# Fitting a minibinder to a four-helix bundle

How can a small protein grip a surface where oily and charged side chains lie side by side? It has to cover the nonpolar ones without cutting charges off from water or a partner. That is the problem posed by this site on a four-helix bundle protein from Bacteroidota. No experiment stands behind what follows: structures and outcomes alike are computed predictions.

Target sequence: MDDFEEIRSLLMEPAKEYGEGRTSSREFAIELKRRTKEAAIRLVNFMERTGKSPALSVVRYQLLKSGTSVAANYRAACRARSKKEWYAKMCIVVEECDETVFWLEVLMESEIRVNETEVRVLGKEYQTLLQIFAKARATAKV

Starting binder, 82 residues: GLDWLPRAIRQLPGSGQVLVYESYFTLKALADNGRFTERNIRRFYRRLRRKVRGLSPDDRRKVLELAERLVEILRAEVEAAQ

The two are predicted to dock like this:
């Protein structure tokens, strides 16, 4: 038995039983946690498959930092204990989404050699996430 | 149940996905702040119907169906928390 797969299964928190399973509004928040984590993993894999150069090293660091921070901070927002804490975390999530989109644009518009299809897919995903999280943050205004 | 819900959302174009999540956060905020009233739910539907006009008829139907199910889920949760 692969210990990594067992640990991974526990960390993923399995879905409930099917059929007449429970219906909860929290499923939307859980799906966004999965979605942001999936985007972060895709970004990591994209950068691991991309070549190396001095210019790319700078962009890679910034892009990975911001793109993985989206997932980490949204996960933290889901654990917020107050509206104020939730809002603060969402501000960070929106900022990190926006920065991630910016660095993907830099990759697309520069002479750095990248898989343009992958940049476009990731860019579309993080732009969609940016719009979602901007709307989410807006719902917390006093 | 709604186990297919995440997959249904991802089948929508990006604009449809944004509308579904916006609906979730809007309705959740109404519920959390004690404002989950029929008046506010009707206002929510009115706004959503306007926003979905840019979607294909099929995507519009999917978004509205998901929003309606979300309203019913939240209504039950609000009632249970009394």

Each mutant is made from the working design, the best so far, and compared with it.

## I9L

Ile9, in the binder's first helix, has no steady contact with the target. What does leucine do there?

Affinity is expected to stay about level, so the working design stands. Leu9 only grazes target Glu31, and the binder shifts, trading some contacts for others. The gains and losses may cancel.

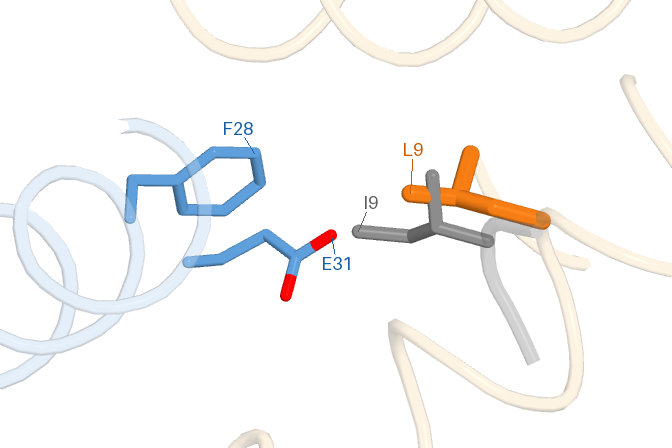
I9L near target Phe28 and Glu31, with the old side chain gray, the new one orange and target residues blue. Throughout, dashed lines are the polar contacts of just the one model drawn; a bond that most other predictions lack is treated as absent in the text.

## E22R and L70I

Binder Glu22 lies against target Lys135, and binder Leu70 against target Phe28. What if they become arginine and isoleucine?

The pair is expected to reduce affinity sharply. Ile70 still meets the target's Phe28, but Arg22 puts positive charge beside its Lys135, and the binder moves. Repulsion is a plausible cause, though neither mutation is tested alone.

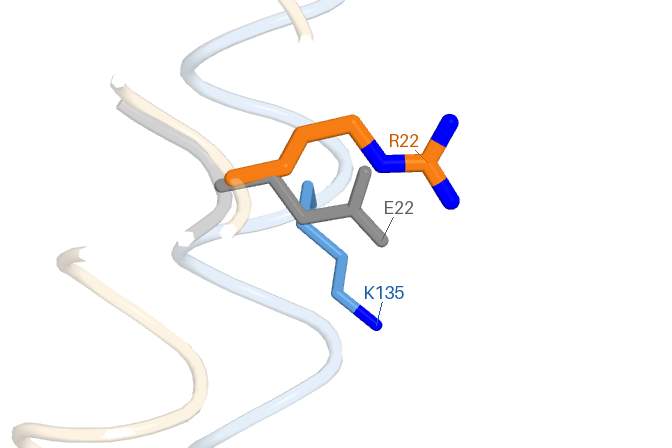
E22R beside target Lys135.

## K28F and A29M

In the binder's second helix, Lys28 brushes target Ser25 and Ala29 brushes target Thr139. How do two large nonpolar residues fare here?

They are expected to reduce affinity. Both contacts stay marginal, while binder Tyr24 and Ile73 lose their packing against target Ser25. The added bulk seems to find little to cover.

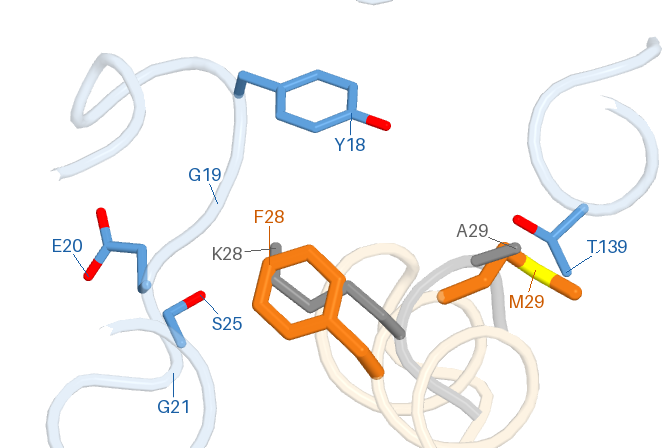
K28F and A29M with nearby target residues, including Ser25 and Thr139.

## Q17Y and Y24F

Binder Gln17 hydrogen-bonds to target Arg35, while binder Tyr24 rests on target Ser25 and Phe28. What happens with tyrosine at 17 and phenylalanine at 24?

A large loss of affinity is expected, and no reliable binding arrangement emerges. A bulky ring may fit poorly where glutamine meets the arginine, but this mutant cannot separate the two mutations.

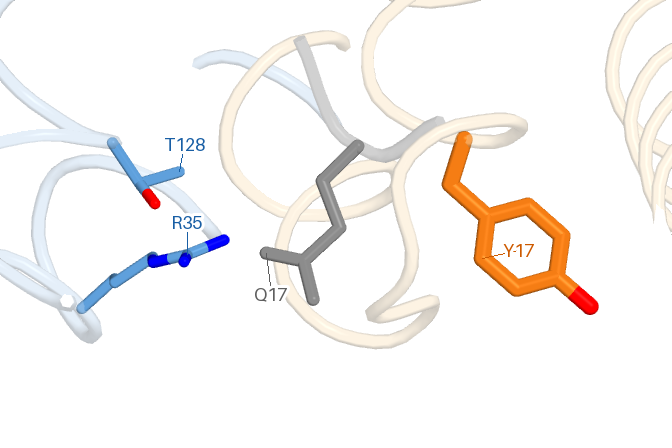
Q17Y laid onto the earlier design's pose, near target Arg35 and Thr128.

## G1L and Y21W

Binder Gly1 hardly reaches target Thr23, whereas binder Tyr21 sits against target Phe28, Leu32 and Ile132. What comes of enlarging both?

Expected affinity scarcely changes, and neither mutation is kept. The binder shifts, with Leu1 meeting target Glu27 and Trp21 keeping the tyrosine's partners while adding target Glu31. This nonpolar patch apparently accepts another aromatic ring.

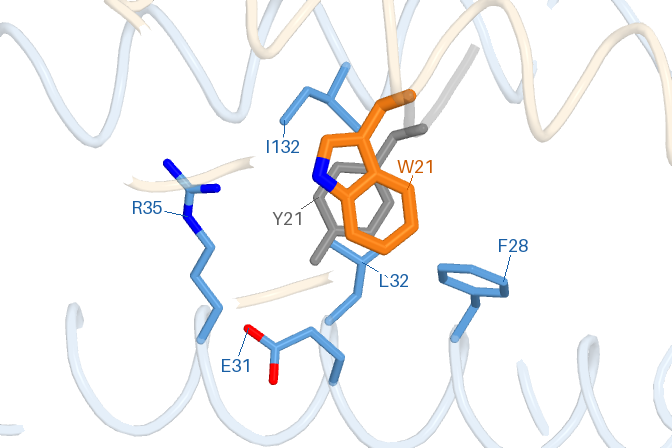
Y21W among target Phe28, Glu31, Leu32, Arg35 and Ile132.

## L2F and I73T

Binder Leu2 skims target Glu27, and Ile73, in the fourth helix, lies along target Thr23, Ser24 and Ser25. What do phenylalanine and threonine do in their places?

Together they are expected to reduce affinity. Phe2 stays peripheral, Thr73 only grazes the serines, and binder Glu77 loses its hydrogen bond to the backbone of target Ser25 as the binder moves. Thinner packing at 73 may contribute.

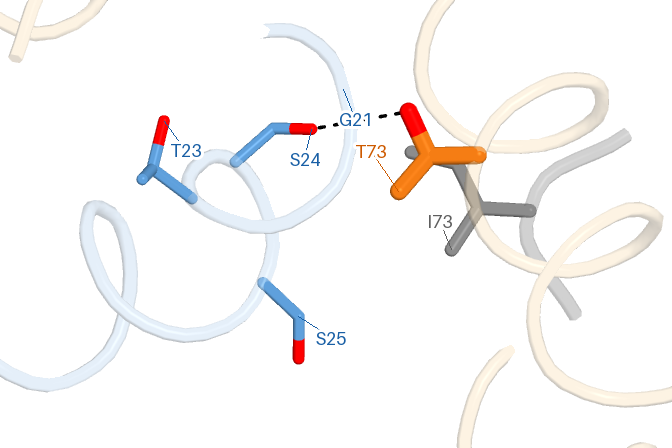
I73T near target Gly21, Thr23, Ser24 and Ser25.

## Y21N

Binder Tyr21 covers target Phe28, Leu32 and Ile132. How does asparagine compare?

This mutation alone is expected to reduce affinity greatly, leaving the binder without a dependable placement. A short, polar amide probably cannot cover the oily surface that a ring does.

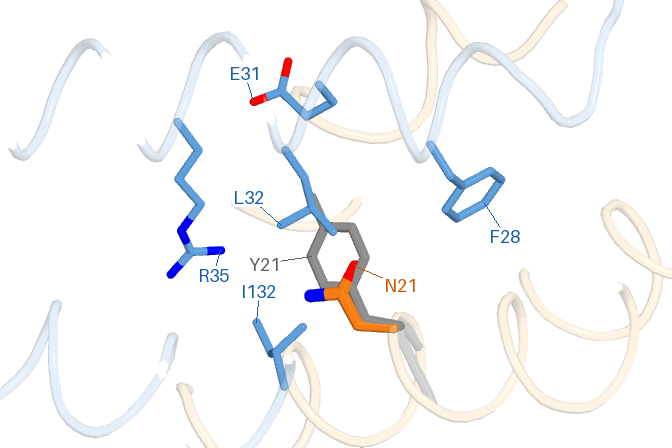
Y21N laid onto the earlier design's pose, near target Phe28, Leu32 and Ile132.

## Y21R and I73Y

Binder Tyr21 faces that same patch, and binder Ile73 faces target Thr23 through Ser25. What if they become arginine and tyrosine?

Expected affinity falls steeply, and no convincing complex forms in the model. Arginine would bring charge among nonpolar side chains, although the ring at 73 could also interfere.

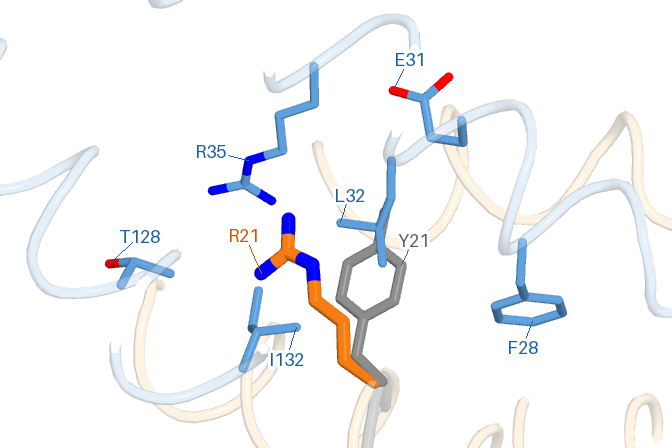
Y21R laid onto the earlier design's pose, near target Phe28, Leu32 and Ile132.

## Y21K

What about lysine alone in place of the binder's Tyr21, the ring against target Phe28, Leu32 and Ile132?

It is expected to reduce affinity severely, and the binder's position is uncertain. Of the residues tried here, only tyrosine and tryptophan hold up, which suggests a need for a broad aromatic face.

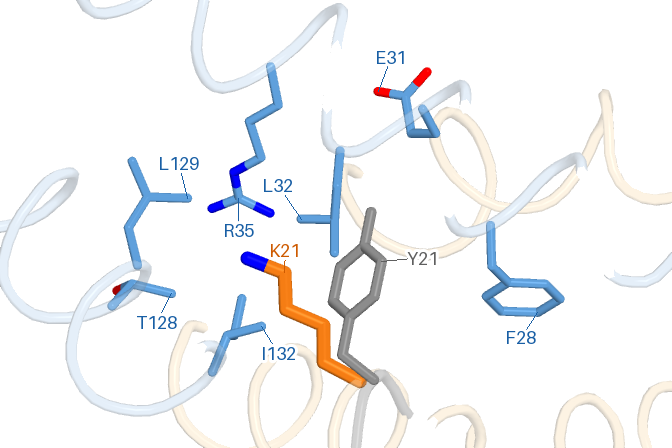
Y21K laid onto the earlier design's pose, near target Phe28, Leu32 and Ile132.

## K28N and A29D

Binder Lys28 and Ala29 make only glancing contact with target Ser25 and Thr139. How do asparagine and aspartate fare?

The pair is expected to enhance affinity, and this mutant becomes the working design. Asn28 hydrogen-bonds to target Arg22, and Asp29 settles against target Thr139. Elsewhere, binder Leu2 engages target Ser24, Glu27 and Phe28, while binder Phe25 leaves target Leu32 and Trp86. Short polar groups, with less positive charge near the arginine, may suit this edge, though the credit cannot be divided.

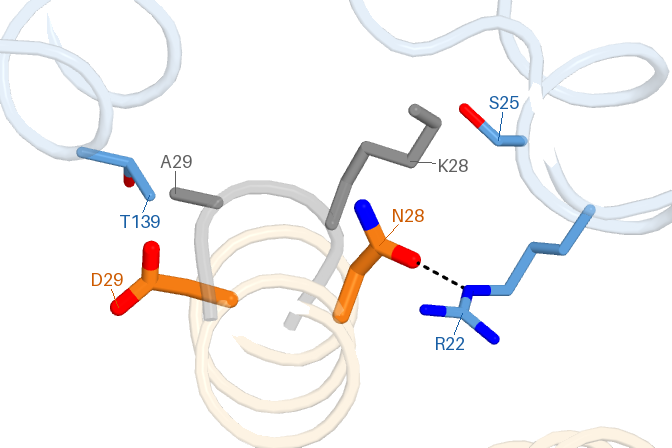
K28N and A29D with target Arg22, Ser25 and Thr139.

## D32S

In the working design, binder Asp32 forms a salt bridge with target Arg22. What is the effect of serine?

It is expected to reduce affinity. Ser32 still hydrogen-bonds to the arginine, so the missing negative charge is the likely reason.

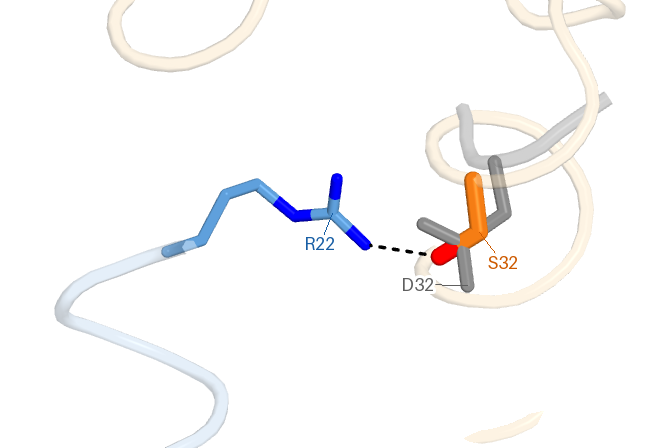
D32S beside target Arg22.

## L74I

Binder Leu74 lightly touches target Arg22 and Ser24. Does it matter if the side chain branches differently?

Isoleucine is expected to reduce affinity. It makes the same faint contacts, while the hydrogen bonds of binder Tyr24 rearrange. The contacts do not clearly explain the loss, though branching next to the backbone may suit this helix less well.

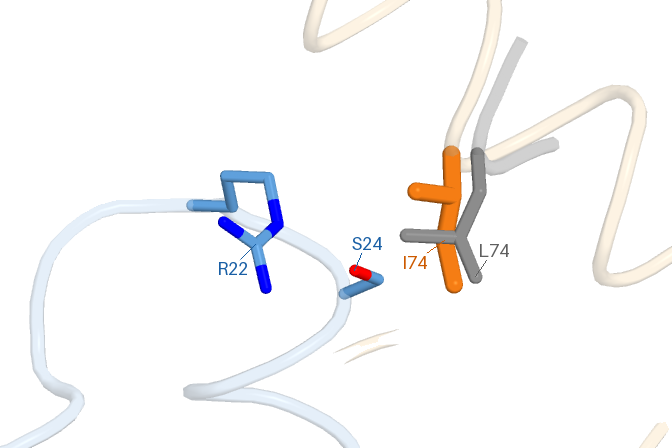
L74I near target Arg22 and Ser24.

## P6F

Pro6, in the binder's first helix, rests against target Glu31. What does phenylalanine do there?

The mutation is expected to enhance affinity and joins the working design. Phe6 spreads across target Glu27, Phe28 and Glu31, probably covering more nonpolar surface than proline can, and removing proline may also steady the helix. The gain comes even though binder Arg10 now lies near the like-charged target Arg35.

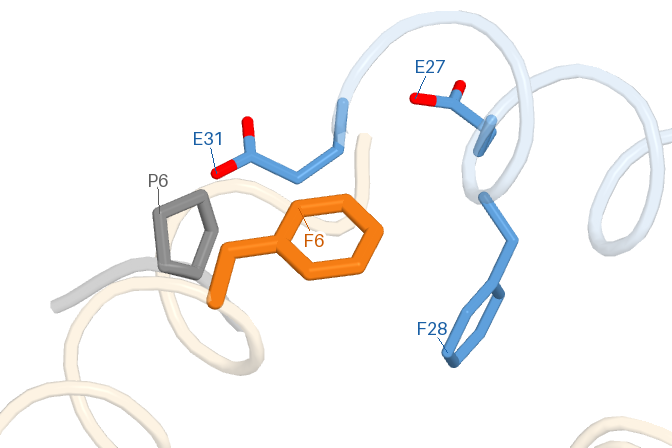
P6F against target Glu27, Phe28 and Glu31.

## L5M and Y24F

Binder Leu5 touches target Phe28. Binder Tyr24 lies against target Ser24, Ser25 and Phe28, hydrogen-bonding to Ser24 and the Ser25 backbone. What follows from methionine at 5 and phenylalanine at 24?

Little change in affinity is expected, so the working design stays. Both new residues preserve the packing. The tyrosine's hydrogen bonds vanish, but binder Asn28 adds bonds to target Ser25 and the Arg22 backbone, perhaps compensating.

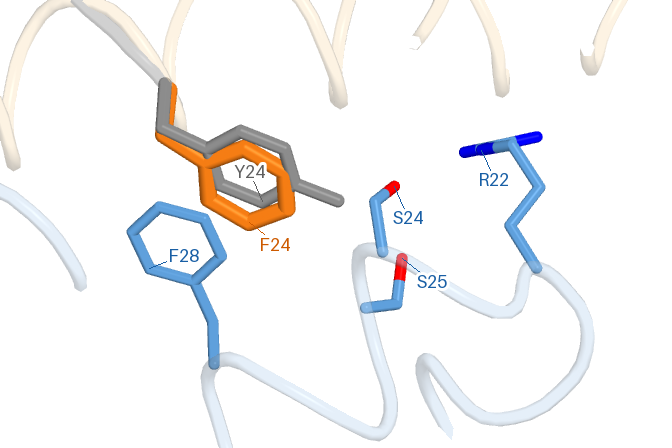
Y24F near target Arg22, Ser24, Ser25 and Phe28.

## Y24F and E65A

Binder Tyr24 packs and hydrogen-bonds at target Ser24 and Ser25, while binder Glu65 has no lasting target contact. What if Y24F is paired with alanine at 65?

Expected affinity is essentially unchanged. Ala65 stays clear of the target, and Phe24 keeps the packing. The hydroxyl looks dispensable here, which hints that Q17Y caused the earlier large loss, albeit in a different working design.

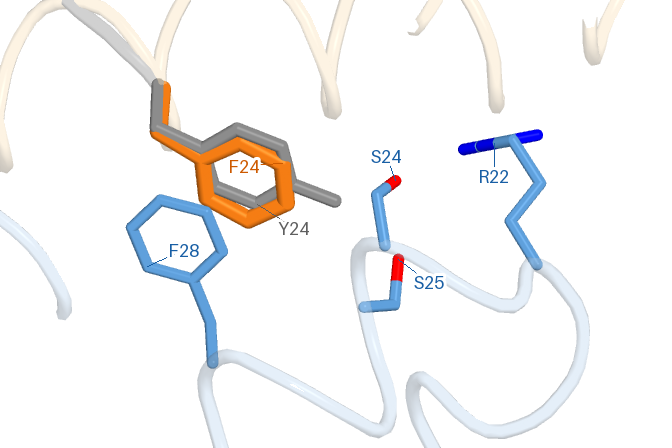
Y24F with target Arg22, Ser24, Ser25 and Phe28.

## F25R

Binder Phe25 nestles against target Ile132, Lys135, Ala136 and Thr139. How does arginine compare?

It is expected to reduce affinity drastically. Arg25 finds no steady partner, the binder shifts, and binder Glu22 loses its salt bridge to target Lys135. A positive charge probably suits neither this largely nonpolar surface nor the neighboring lysine.

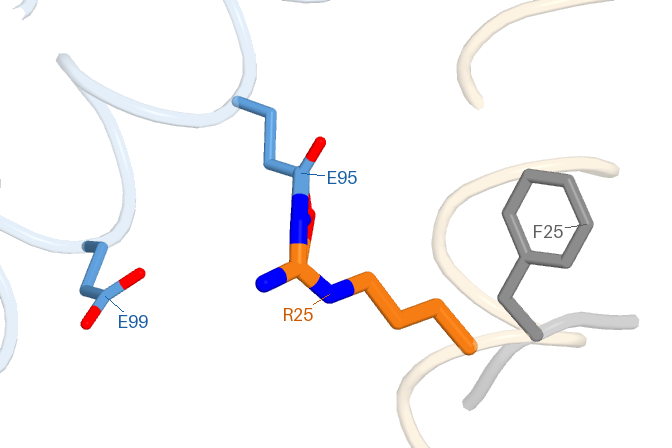
F25R with the old binder laid onto the new pose, showing target Glu95 and Glu99.

## F25Y and D29E

Binder Phe25 spans target Ile132, Lys135, Ala136 and Thr139, and binder Asp29 also meets that threonine. What comes of tyrosine and glutamate?

The mutant is expected to leave affinity much as it is and is not adopted. Tyr25 retains target Ala136 and Thr139, and Glu29 retains Thr139. Keeping a ring and an acid may be enough, despite the tyrosine's narrower contact.

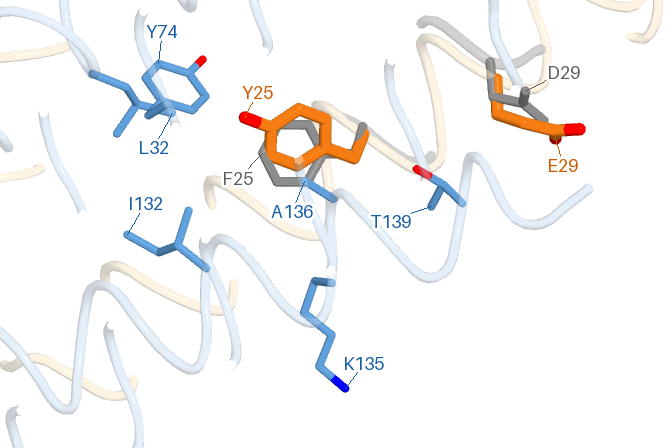
F25Y and D29E near target Ile132, Lys135, Ala136 and Thr139.

## Y24F and E38P

Binder Tyr24 meets target Ser24, Ser25 and Phe28, while the binder's Glu38, in its third helix, has no regular partner on the target. What happens when Y24F comes with proline at 38?

No appreciable change in affinity is expected. Pro38 stays off the interface, Phe24 holds its packing, and binder Asn28 again gains hydrogen bonds. The ring at 24 seems to matter more than its hydroxyl.

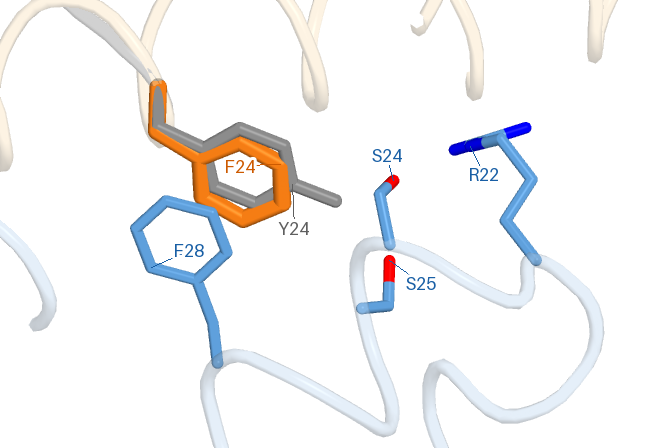
Y24F beside target Arg22, Ser24, Ser25 and Phe28.

## E22D and L74F

Binder Glu22 forms a salt bridge with target Lys135, and binder Leu74 skims target Arg22 and Ser24. How do aspartate and phenylalanine fare?

Expected affinity holds about steady, and the working design remains. Asp22 touches the target's lysine without the salt bridge, while Phe74 leans on its Arg22. Added packing may offset the lost bridge, or both effects may be small.

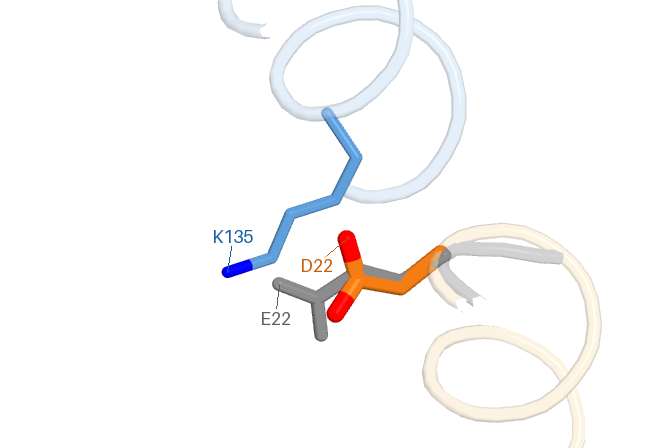
E22D beside target Lys135.

## What this target wants

The best design carries P6F, K28N and A29D, and is expected to bind much more strongly than the starting binder, with a confidently modelled interface.

Final sequence: GLDWLFRAIRQLPGSGQVLVYESYFTLNDLADNGRFTERNIRRFYRRLRRKVRGLSPDDRRKVLELAERLVEILRAEVEAAQ

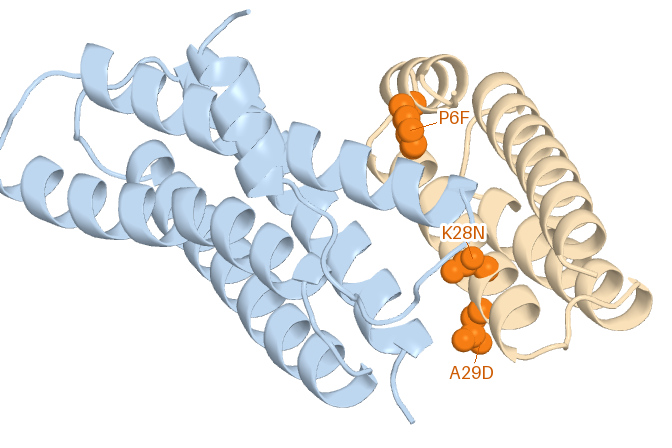
The final complex, with the target pale blue, the binder pale orange and the side chains that differ from the start as orange spheres.

The predictions favor an aromatic core. Binder position 21 needs a ring over target Phe28, Leu32 and Ile132, and position 25 needs one by target Ala136 and Thr139. Phenylalanine at 6 extends the cover of target Phe28, alongside the binder's leucines at 2, 5 and 70 and tyrosine or phenylalanine at 24.

Around that core, they favor polar partners: Asn28 and Asp32 for target Arg22, an acid at 29 by target Thr139, and another at 22 by target Lys135. The binder also keeps Gln17 against target Arg35 and Glu77 against target Ser24.

The predictions argue against asparagine or a positive charge at binder position 21, arginine at 25, loss of the charge at 32, and isoleucine at 74. Arginine at 22, tyrosine at 17, threonine or tyrosine at 73, and nonpolar bulk at 28 and 29 also look unfavorable, though each appears only in a double mutant.